# Side-chain replacements in a minibinder against an HTH crp-type domain protein

A tryptophan on a loop, flanked in the structure by phenylalanines and leucines, marked the binding site on the target, an HTH crp-type domain-containing protein from Limnohabitans. Beside this hydrophobic patch lay a strand whose backbone was open to hydrogen bonding.

Target sequence: MALEHILPVLFKNAPTDWRAAFCAAPPKTPAIRVTLVTLLTNGLVFQLAKEDQSQLQKICEPVQLVAGQVLCEPVQHGTPKVYFLDGACVALMVENQNNKLAVGLVGSEGMIGLGAVLGSRHENLRFRVQTSGTAWVSESADLALLLHQRPGMLWVISVHLWQLAEHVATMSASVQFDDIVTRLAYWLVLSADRAHTQRLHLTHEHLARMLGVRRVSITLAAGSLKEQGLIAYQRGALDILDLPGLRKIALPIRPESTV

Starting binder, 91 residues: SNPNEMKIDQVFLFTMHMIGIDLDKMSDEEKQAKTAEIYEALFEKGEPFDLTNDDGEVFRLELKEAPGTKYVKVTDKDGNVLFAHVVNPDN

Predicted starting complex, target first:
């Protein structure tokens, strides 16, 4: 949920163009830049009862996640953590000796790292940051304690888990039945939807890792999408030029559709 | 670019407005002095800074550190977190 939609819920005085309203010139402070964040921009957290939101905020801290970062590795990173995503997007990876494949992507609609909270010991998923950005982190033990104290939160978490299961099922079907151009189109649509932007910082090497194919396959598939006027590369970024058109490539055309 | 990104002085003015301080009653010189005062307390002295709104309510600003991240936390008198301002890295 965008911050301009949350600010009026939190504050009586929220202006419509709040960034422009606070331009003081010239400043007497260093030119340090900051990003405004709130836990309530996370779609899962927004669905919680107000008291549950308040208690969750007390155990969470903002962090900056960096593209390529691997999260929630059970062996290397001390106590287990959970993340409620905001600007960052995280790929759910399955890896074996020589093969890597993304089976899902989670953004500001959800959370990652819940397995440790629920006592799961599955070790075959890795969580790789695709899009740099903000998240809210807490200790898995703190969230587990909070869930025992406030079991109503489990309903909202269960809805998220079901949605994640459906997402993984869709990805599994796509891997098996779709060609590489369709799979690339779907991943780009998914990435744009999760990151709330049509400007994506994704290399062909990264996309090859996500889709479990060779880089040359991505170069050819991306070329096909570019030739159709659906995407472009500009200064190290991938721009989606026609998101509705890309969605049509990504999903089967229904028989009742006029397009 | 991040639409929620601002300069630190803008963010302090934003915070004062959102908690109920009438910025229209402050001259530009007063705004500059207040934002510099907040910066000095949080970033140079490492001290929390309390703001009182026009209704007498107190809000606390604190600079917090986490691994790889600094942020300014804004809380009300009951400890409820209103929002945070994450310091962007100089990479």
């Amino acid at each position: 949920m965008a911050l301009e939609h949350i600010l009026p819920v939190l504050f009586k005085n929220a202006p419509t163009d709040w960034r422009a309203a606070f331009c003081a010139a010239p400043p007497k402070t260093p030119a340090i830049r900051v990003t405004l964040v709130t836990l309530l921009t996370n779609g899962l957290v927004f669905q919680l009862a107000k008291e549950d939101q308040s208690q969750l905020q007390k155990i969470c801290e903002p962090v900056q996640l960096v593209a390529g970062q691997v999260l929630c590795e059970p062996v290397q990173h001390g106590t287990p953590k959970v993340y409620f995503l905001d600007g960052a997007c995280v790929a759910l990876m399955v890896e074996n000796q020589n093969n890597k494949l993304a089976v899902g992507l989670v953004g500001s609609e959800g959370m990652i790292g819940l397995g440790a909270v629920l006592g799961s010991r599955h070790e075959n998923l890795r969580f790789r940051v695709q899009t740099s950005g903000t998240a809210w982190v807490s200790e898995s033990a703190d969230l587990a304690l909070l869930l025992h104290q406030r079991p109503g939160m489990l309903w909202v978490i269960s809805v998220h888990l079901w949605q994640l299961a459906e997402h993984v099922a869709t990805m599994s079907a796509s891997v098996q039945f779709d060609d590489i151009v369709t799979r690339l189109a779907y991943w780009l649509v998914l990435s744009a939807d999760r990151a709330h932007t049509q400007r994506l910082h994704l290399t062909h090497e990264h996309l090859a890792r996500m889709l479990g194919v060779r880089r040359v396959s991505i170069t050819l598939a991306a070329g096909s999408l570019k030739e159709q006027g659906l995407i472009a590369y500009q200064r190290g970024a991938l721009d989606i030029l026609d998101l509705p058109g890309l969605r049509k490539i990504a999903l089967p055309i229904r028989p009742e559709s006029t397009v | 670019s991040n639409p929620n990104e601002m300069k630190i002085d803008q963010v302090f003015l934003f915070t004062m407005h959102m908690i109920g301080i009438d910025l229209d009653k402050m001259s530009d010189e007063e705004k500059q002095a207040k934002t510099a005062e907040i910066y000095e307390a949080l970033f140079e002295k490492g001290e929390p800074f309390d703001l009182t709104n026009d209704d007498g309510e107190v809000f606390r600003l604190e600079l917090k550190e986490a691994p790889g991240t600094k942020y300014v936390k804004v809380t009300d008198k009951d400890g409820n977190v209103l929002f945070a301002h994450v310091v962007n890295p100089d990479n």

All structures and binding outcomes here were computational estimates, and none was measured. Each candidate was made from the baseline, meaning the best design up to that point, and compared with it.

## N2L

For the N2L variant, predicted binding strength held steady. Binder loop residue 2 traded a hydrogen bond to target Thr35 for contacts with Glu4, Leu7 and Trp18. Nearby, binder Pro3, Asn4 and Met6 lost contacts, perhaps cancelling the gain. Asn2 stayed.

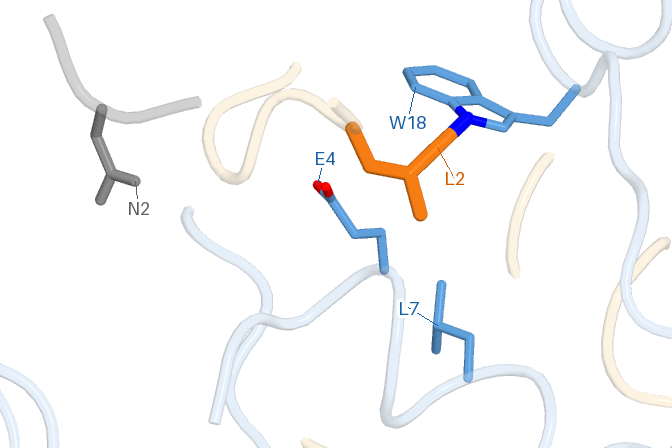
N2L, with the old binder laid onto the new pose, shows the old side chain in gray, the new in orange and target Glu4, Leu7 and Trp18 in blue. The close-ups each come from a single predicted structure, whose polar contacts are dashed; the description keeps to bonds found in a majority of the models.

## P67E

With P67E applied, predicted binding was enhanced. The binder's loop proline had no lasting contact, whereas glutamate lay against target Val63 and formed a salt bridge with Lys81. The charge pairing probably helped, and this candidate became the baseline.

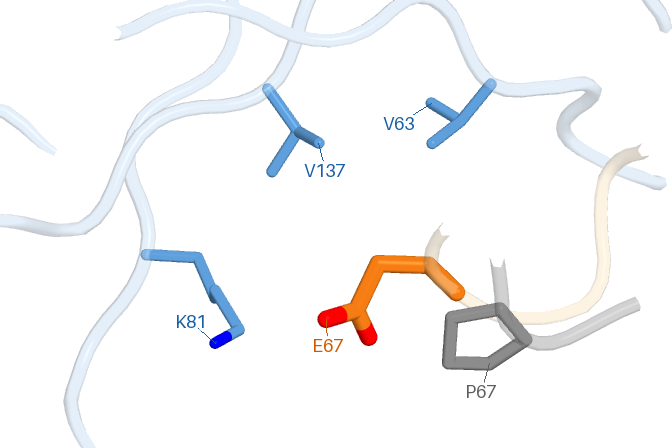
P67E is shown with target Val63, Lys81 and Val137.

## M6Y

For M6Y, the computed verdict was favorable. On the binder's first strand, tyrosine kept methionine's contact with target Trp18 and backbone bond to Val34. It also reached Leu36 and hydrogen-bonded to Arg19, plausibly suiting a ring with a polar tip. Tyr6 joined Glu67 in the baseline.

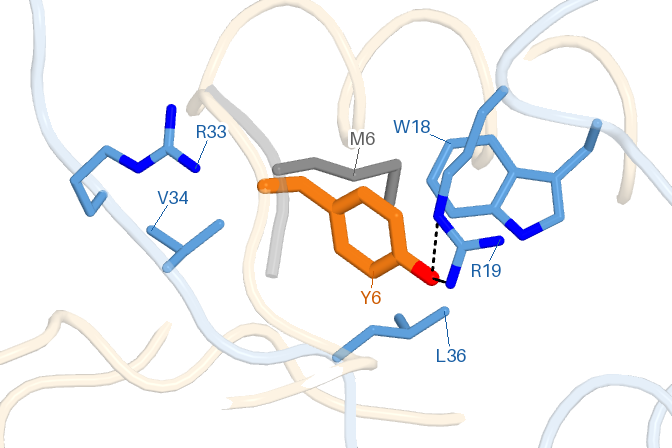
M6Y is shown with target Trp18, Arg19, Val34 and Leu36.

## K7T

The K7T variant's modelled binding strength was about unchanged. Binder Lys7, on the first strand, had rested against the similarly charged target Arg33, which threonine only grazed. Relief from repulsion may have balanced the lost packing. Lys7 was retained.

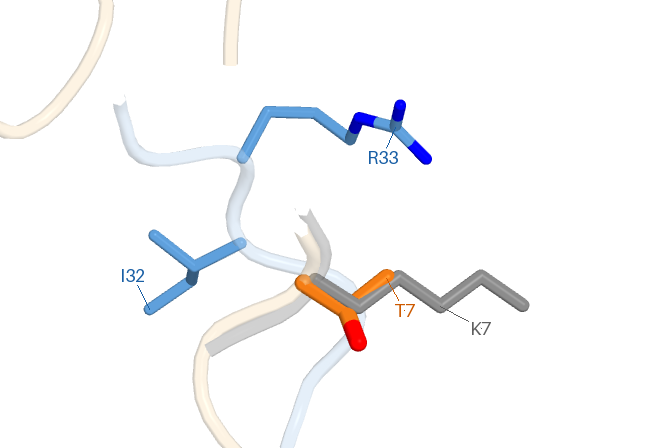
K7T appears beside target Ile32 and Arg33.

## N80Y and F83L

With N80Y and F83L applied, expected binding was maintained. Binder loop residue 80 went from brushing target Ser54 to resting on Ser54 and Gln57. On the fifth strand, leucine preserved phenylalanine's contacts with target Phe11 and Leu36. Binder Tyr6 lost its bond to target Arg19, possibly offsetting the added packing. Neither replacement was kept.

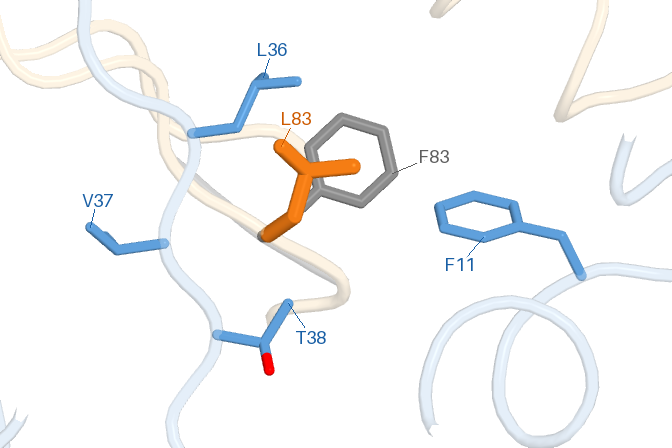
F83L appears with target Phe11, Leu36, Val37 and Thr38.

## P89L

The predicted verdict on P89L was neutral. Proline and leucine both met target Gln64 from the binder's terminal loop, so the larger hydrophobic group apparently added little against this polar neighbor. The baseline stood.

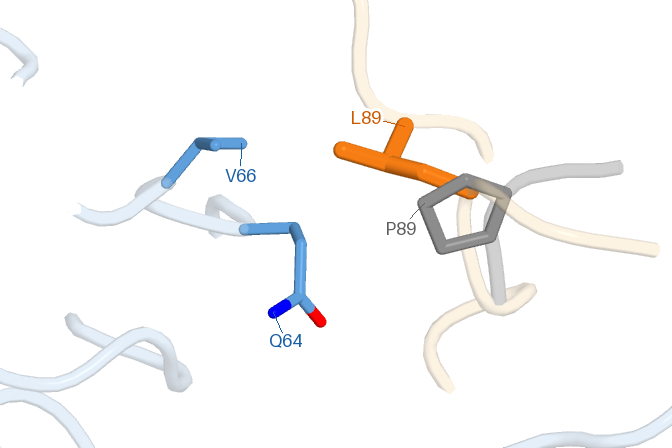
P89L is drawn beside target Gln64 and Val66.

## N4L and F14M

For the N4L and F14M variant, predicted binding strength shrank. Binder loop residue 4 lost its backbone bond to target Leu36. In the first helix, methionine kept phenylalanine's contacts with target Trp18 and Phe22 but missed Leu7 and Leu36. Either loss could have mattered, and the pair was dropped.

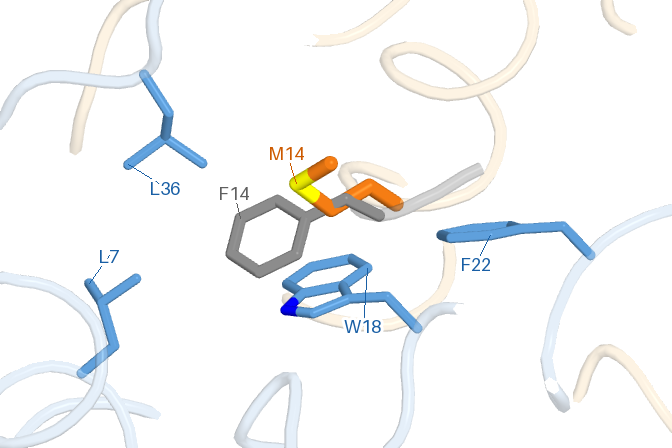
F14M is drawn among target Leu7, Trp18, Phe22 and Leu36.

## N88E

With N88E in place, computed binding was reduced. This binder loop position still hydrogen-bonded to target Arg33 and Thr35 and touched Val34, so its own contacts did not explain the decline. Asn88 stayed.

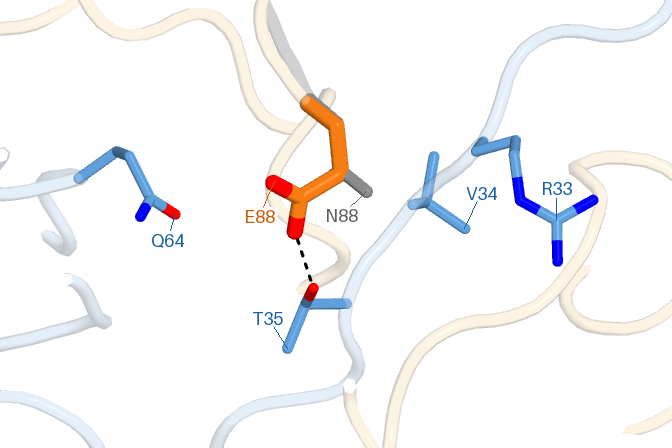
N88E is shown with target Arg33, Val34, Thr35 and Gln64.

## Y6W

For Y6W, the modelled verdict was unfavorable. Tryptophan still touched target Trp18 and Arg19 but lacked tyrosine's hydrogen bond to Arg19 and contact with Leu36. Binder Asn4 also lost its backbone bond to target Leu36, suggesting that the bulkier ring disturbed the local fit. The baseline was unchanged.

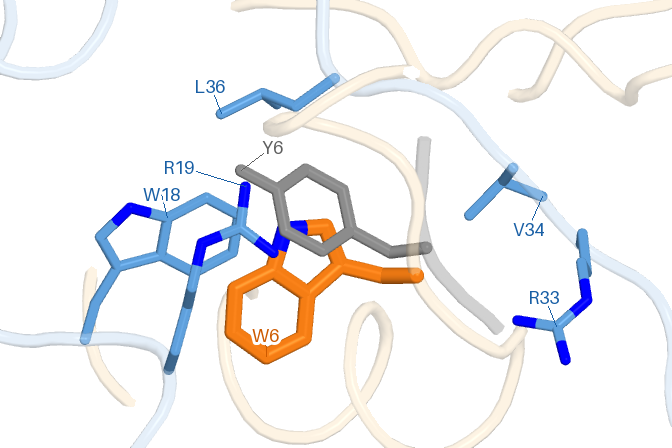
Y6W appears with target Trp18, Arg19, Val34 and Leu36.

## E67K and T69S

For the E67K and T69S variant, predicted binding strength fell sharply. Binder residue 67 exchanged its salt bridge to target Lys81 for one to Glu139, while serine on the fourth strand kept threonine's contacts with target Val63 and Gln64. Placing lysine against lysine may have been costly, although the replacements were not separated. Both were dropped.

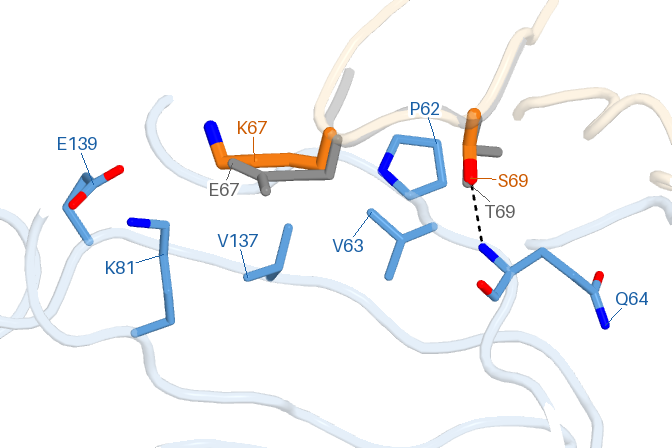
E67K and T69S appear with target Val63, Gln64, Lys81 and Glu139.

## D9E

With D9E applied, expected binding was greatly reduced. Both acids touched target Pro27 from the binder's first helix, and the contacts left it unclear why an extra methylene cost so much. Asp9 remained.

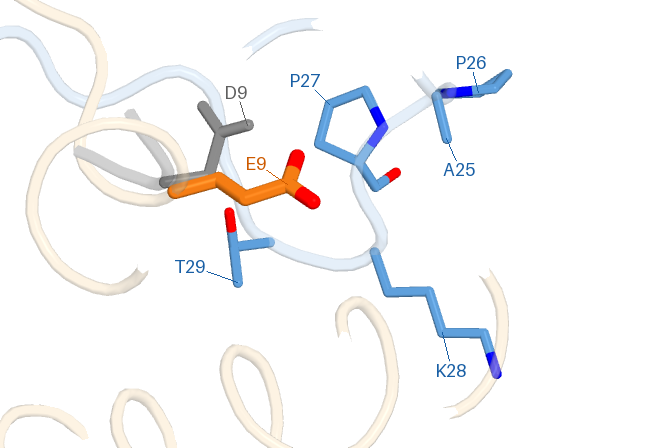
D9E is drawn alongside target Ala25 through Thr29.

## Y71H

The computed verdict on Y71H was unfavorable. On the binder's fourth strand, histidine reproduced tyrosine's hydrogen bond to target Glu61 and contact with Pro62. The smaller ring may have covered the proline less well, though the contacts showed no such difference. Tyr71 was kept.

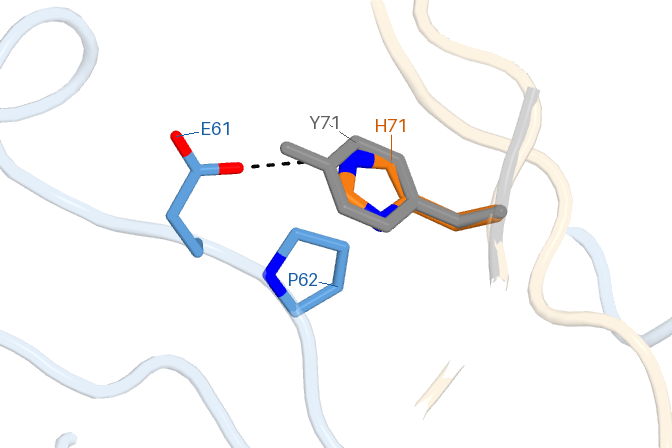
Y71H is shown beside target Glu61 and Pro62.

## Y39N

The Y39N variant's predicted binding strength dropped steeply. From the binder's second helix, tyrosine had spanned target Thr29, Pro30 and Ile32, while asparagine held none of them. The short amide was probably a poor match for this largely nonpolar surface. Tyr39 stayed.

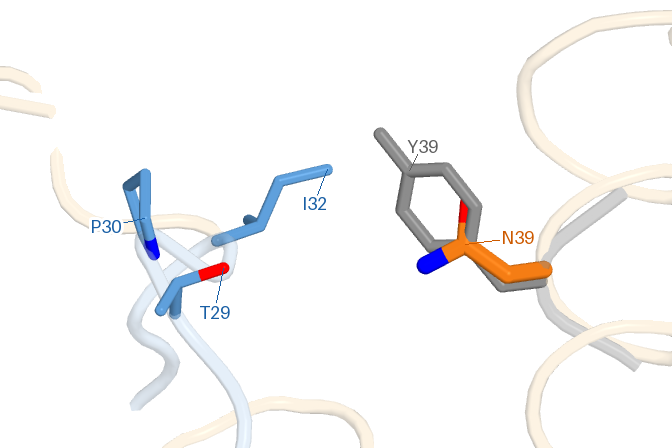
Y39N is shown with target Thr29, Pro30 and Ile32.

## T69M

With T69M applied, modelled binding was much weaker. Methionine spread across target Pro62, Val63 and Gln64 but gave up threonine's hydrogen bond to the Gln64 backbone. Wider packing apparently could not replace that hydroxyl, and the binder kept Thr69.

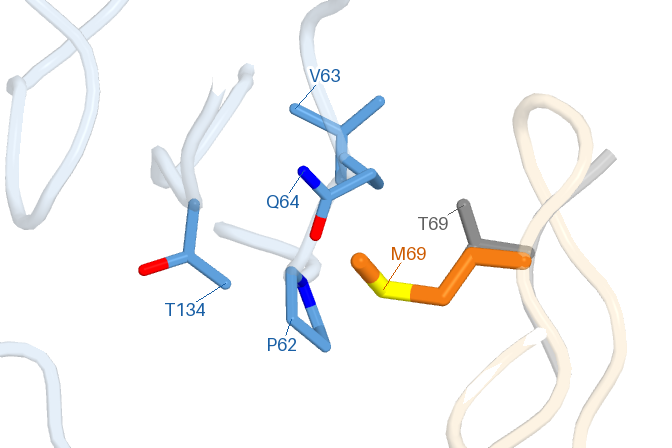
T69M appears with target Pro62, Val63, Gln64 and Thr134.

## Y6M and V11A

For Y6M with V11A, the predicted verdict was favorable, and the pair entered the baseline. Binder Met6 gave up target Arg19 while keeping Trp18, Leu36 and the Val34 backbone bond. In the first helix, alanine only skimmed target Val34, where valine had packed.

This candidate differed from the earlier, lower-ranked P67E baseline only by V11A, which pointed to alanine as the useful replacement. A smaller side chain may have eased crowding. Ala11 was never tried with Tyr6.

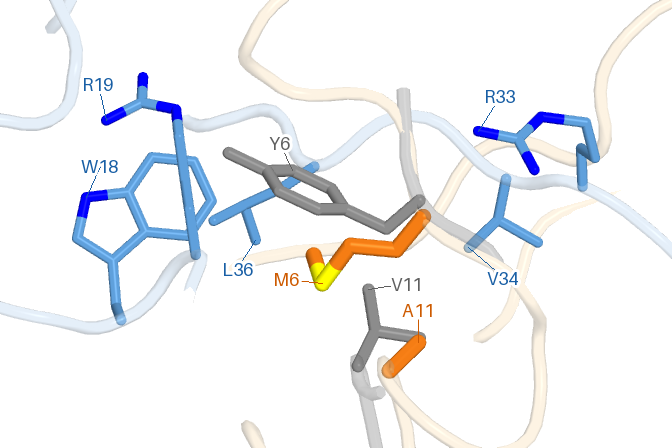
Y6M and V11A are drawn with target Trp18, Arg19, Val34 and Leu36.

## D9T and L82Y

For the D9T and L82Y variant, computed binding strength shrank greatly. Binder residue 9 left target Pro27, and residue 82 on the fifth strand left target Phe11, scarcely reaching Thr38. The binder shifted, with its Asn4 moving from target Leu36 toward Pro30 and Ile32. Neither replacement could be blamed alone, and neither was kept.

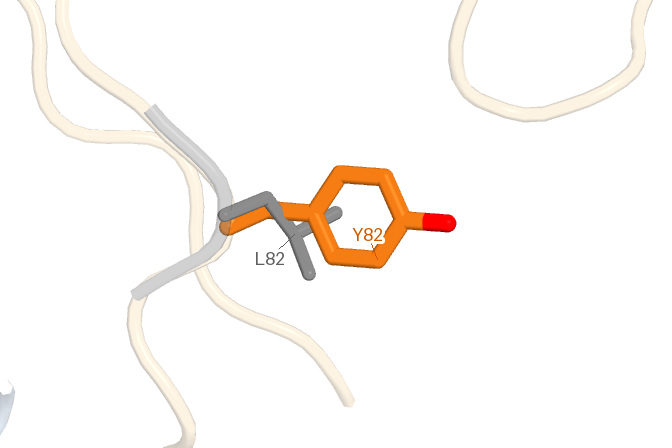
L82Y is shown with the old binder laid onto the new pose and no target residue near enough to draw.

## P67E and V11A together

The best design came from the Y6M and V11A candidate. With Met6 restored, it differed from the start only by P67E and V11A. Its predicted binding was far better, and its interface was modelled with confidence.

Final sequence: SNPNEMKIDQAFLFTMHMIGIDLDKMSDEEKQAKTAEIYEALFEKGEPFDLTNDDGEVFRLELKEAEGTKYVKVTDKDGNVLFAHVVNPDN

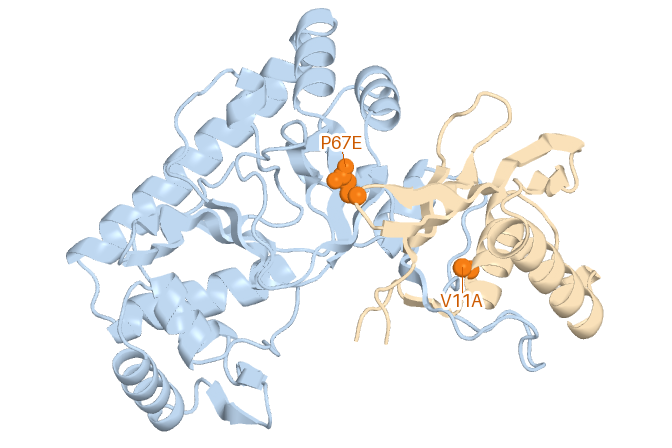
The final complex shows the target in pale blue, the binder in pale orange and the V11A and P67E side chains as orange spheres.

## What the predictions favored

The preferred binder gripped the target backbone from Ile32 to Val37 through its own residues 4, 6, 8, 84, 86 and 88. Binder Phe14, Met18, Leu82 and Phe83 covered the hydrophobic patch around target Phe11 and Trp18. Binder position 6 suited methionine or tyrosine, and position 11 did better with a small alanine when Met6 was present.

Elsewhere on the binder, the predictions favored tyrosines at 39 and 71 against target prolines, an acid at 67 facing target Lys81, and threonine at 69 bonding to the target Gln64 backbone. They also favored retaining binder Asp9 and Asn88, for reasons the contacts did not reveal.

Added bulk at binder loop positions 2, 80 and 89 brought no evident gain. The predictions argued against tryptophan at 6, histidine at 71 and glutamate at 88, and most strongly against a longer acid at 9, a short polar residue at 39, methionine at 69, and the pairs E67K with T69S and D9T with L82Y.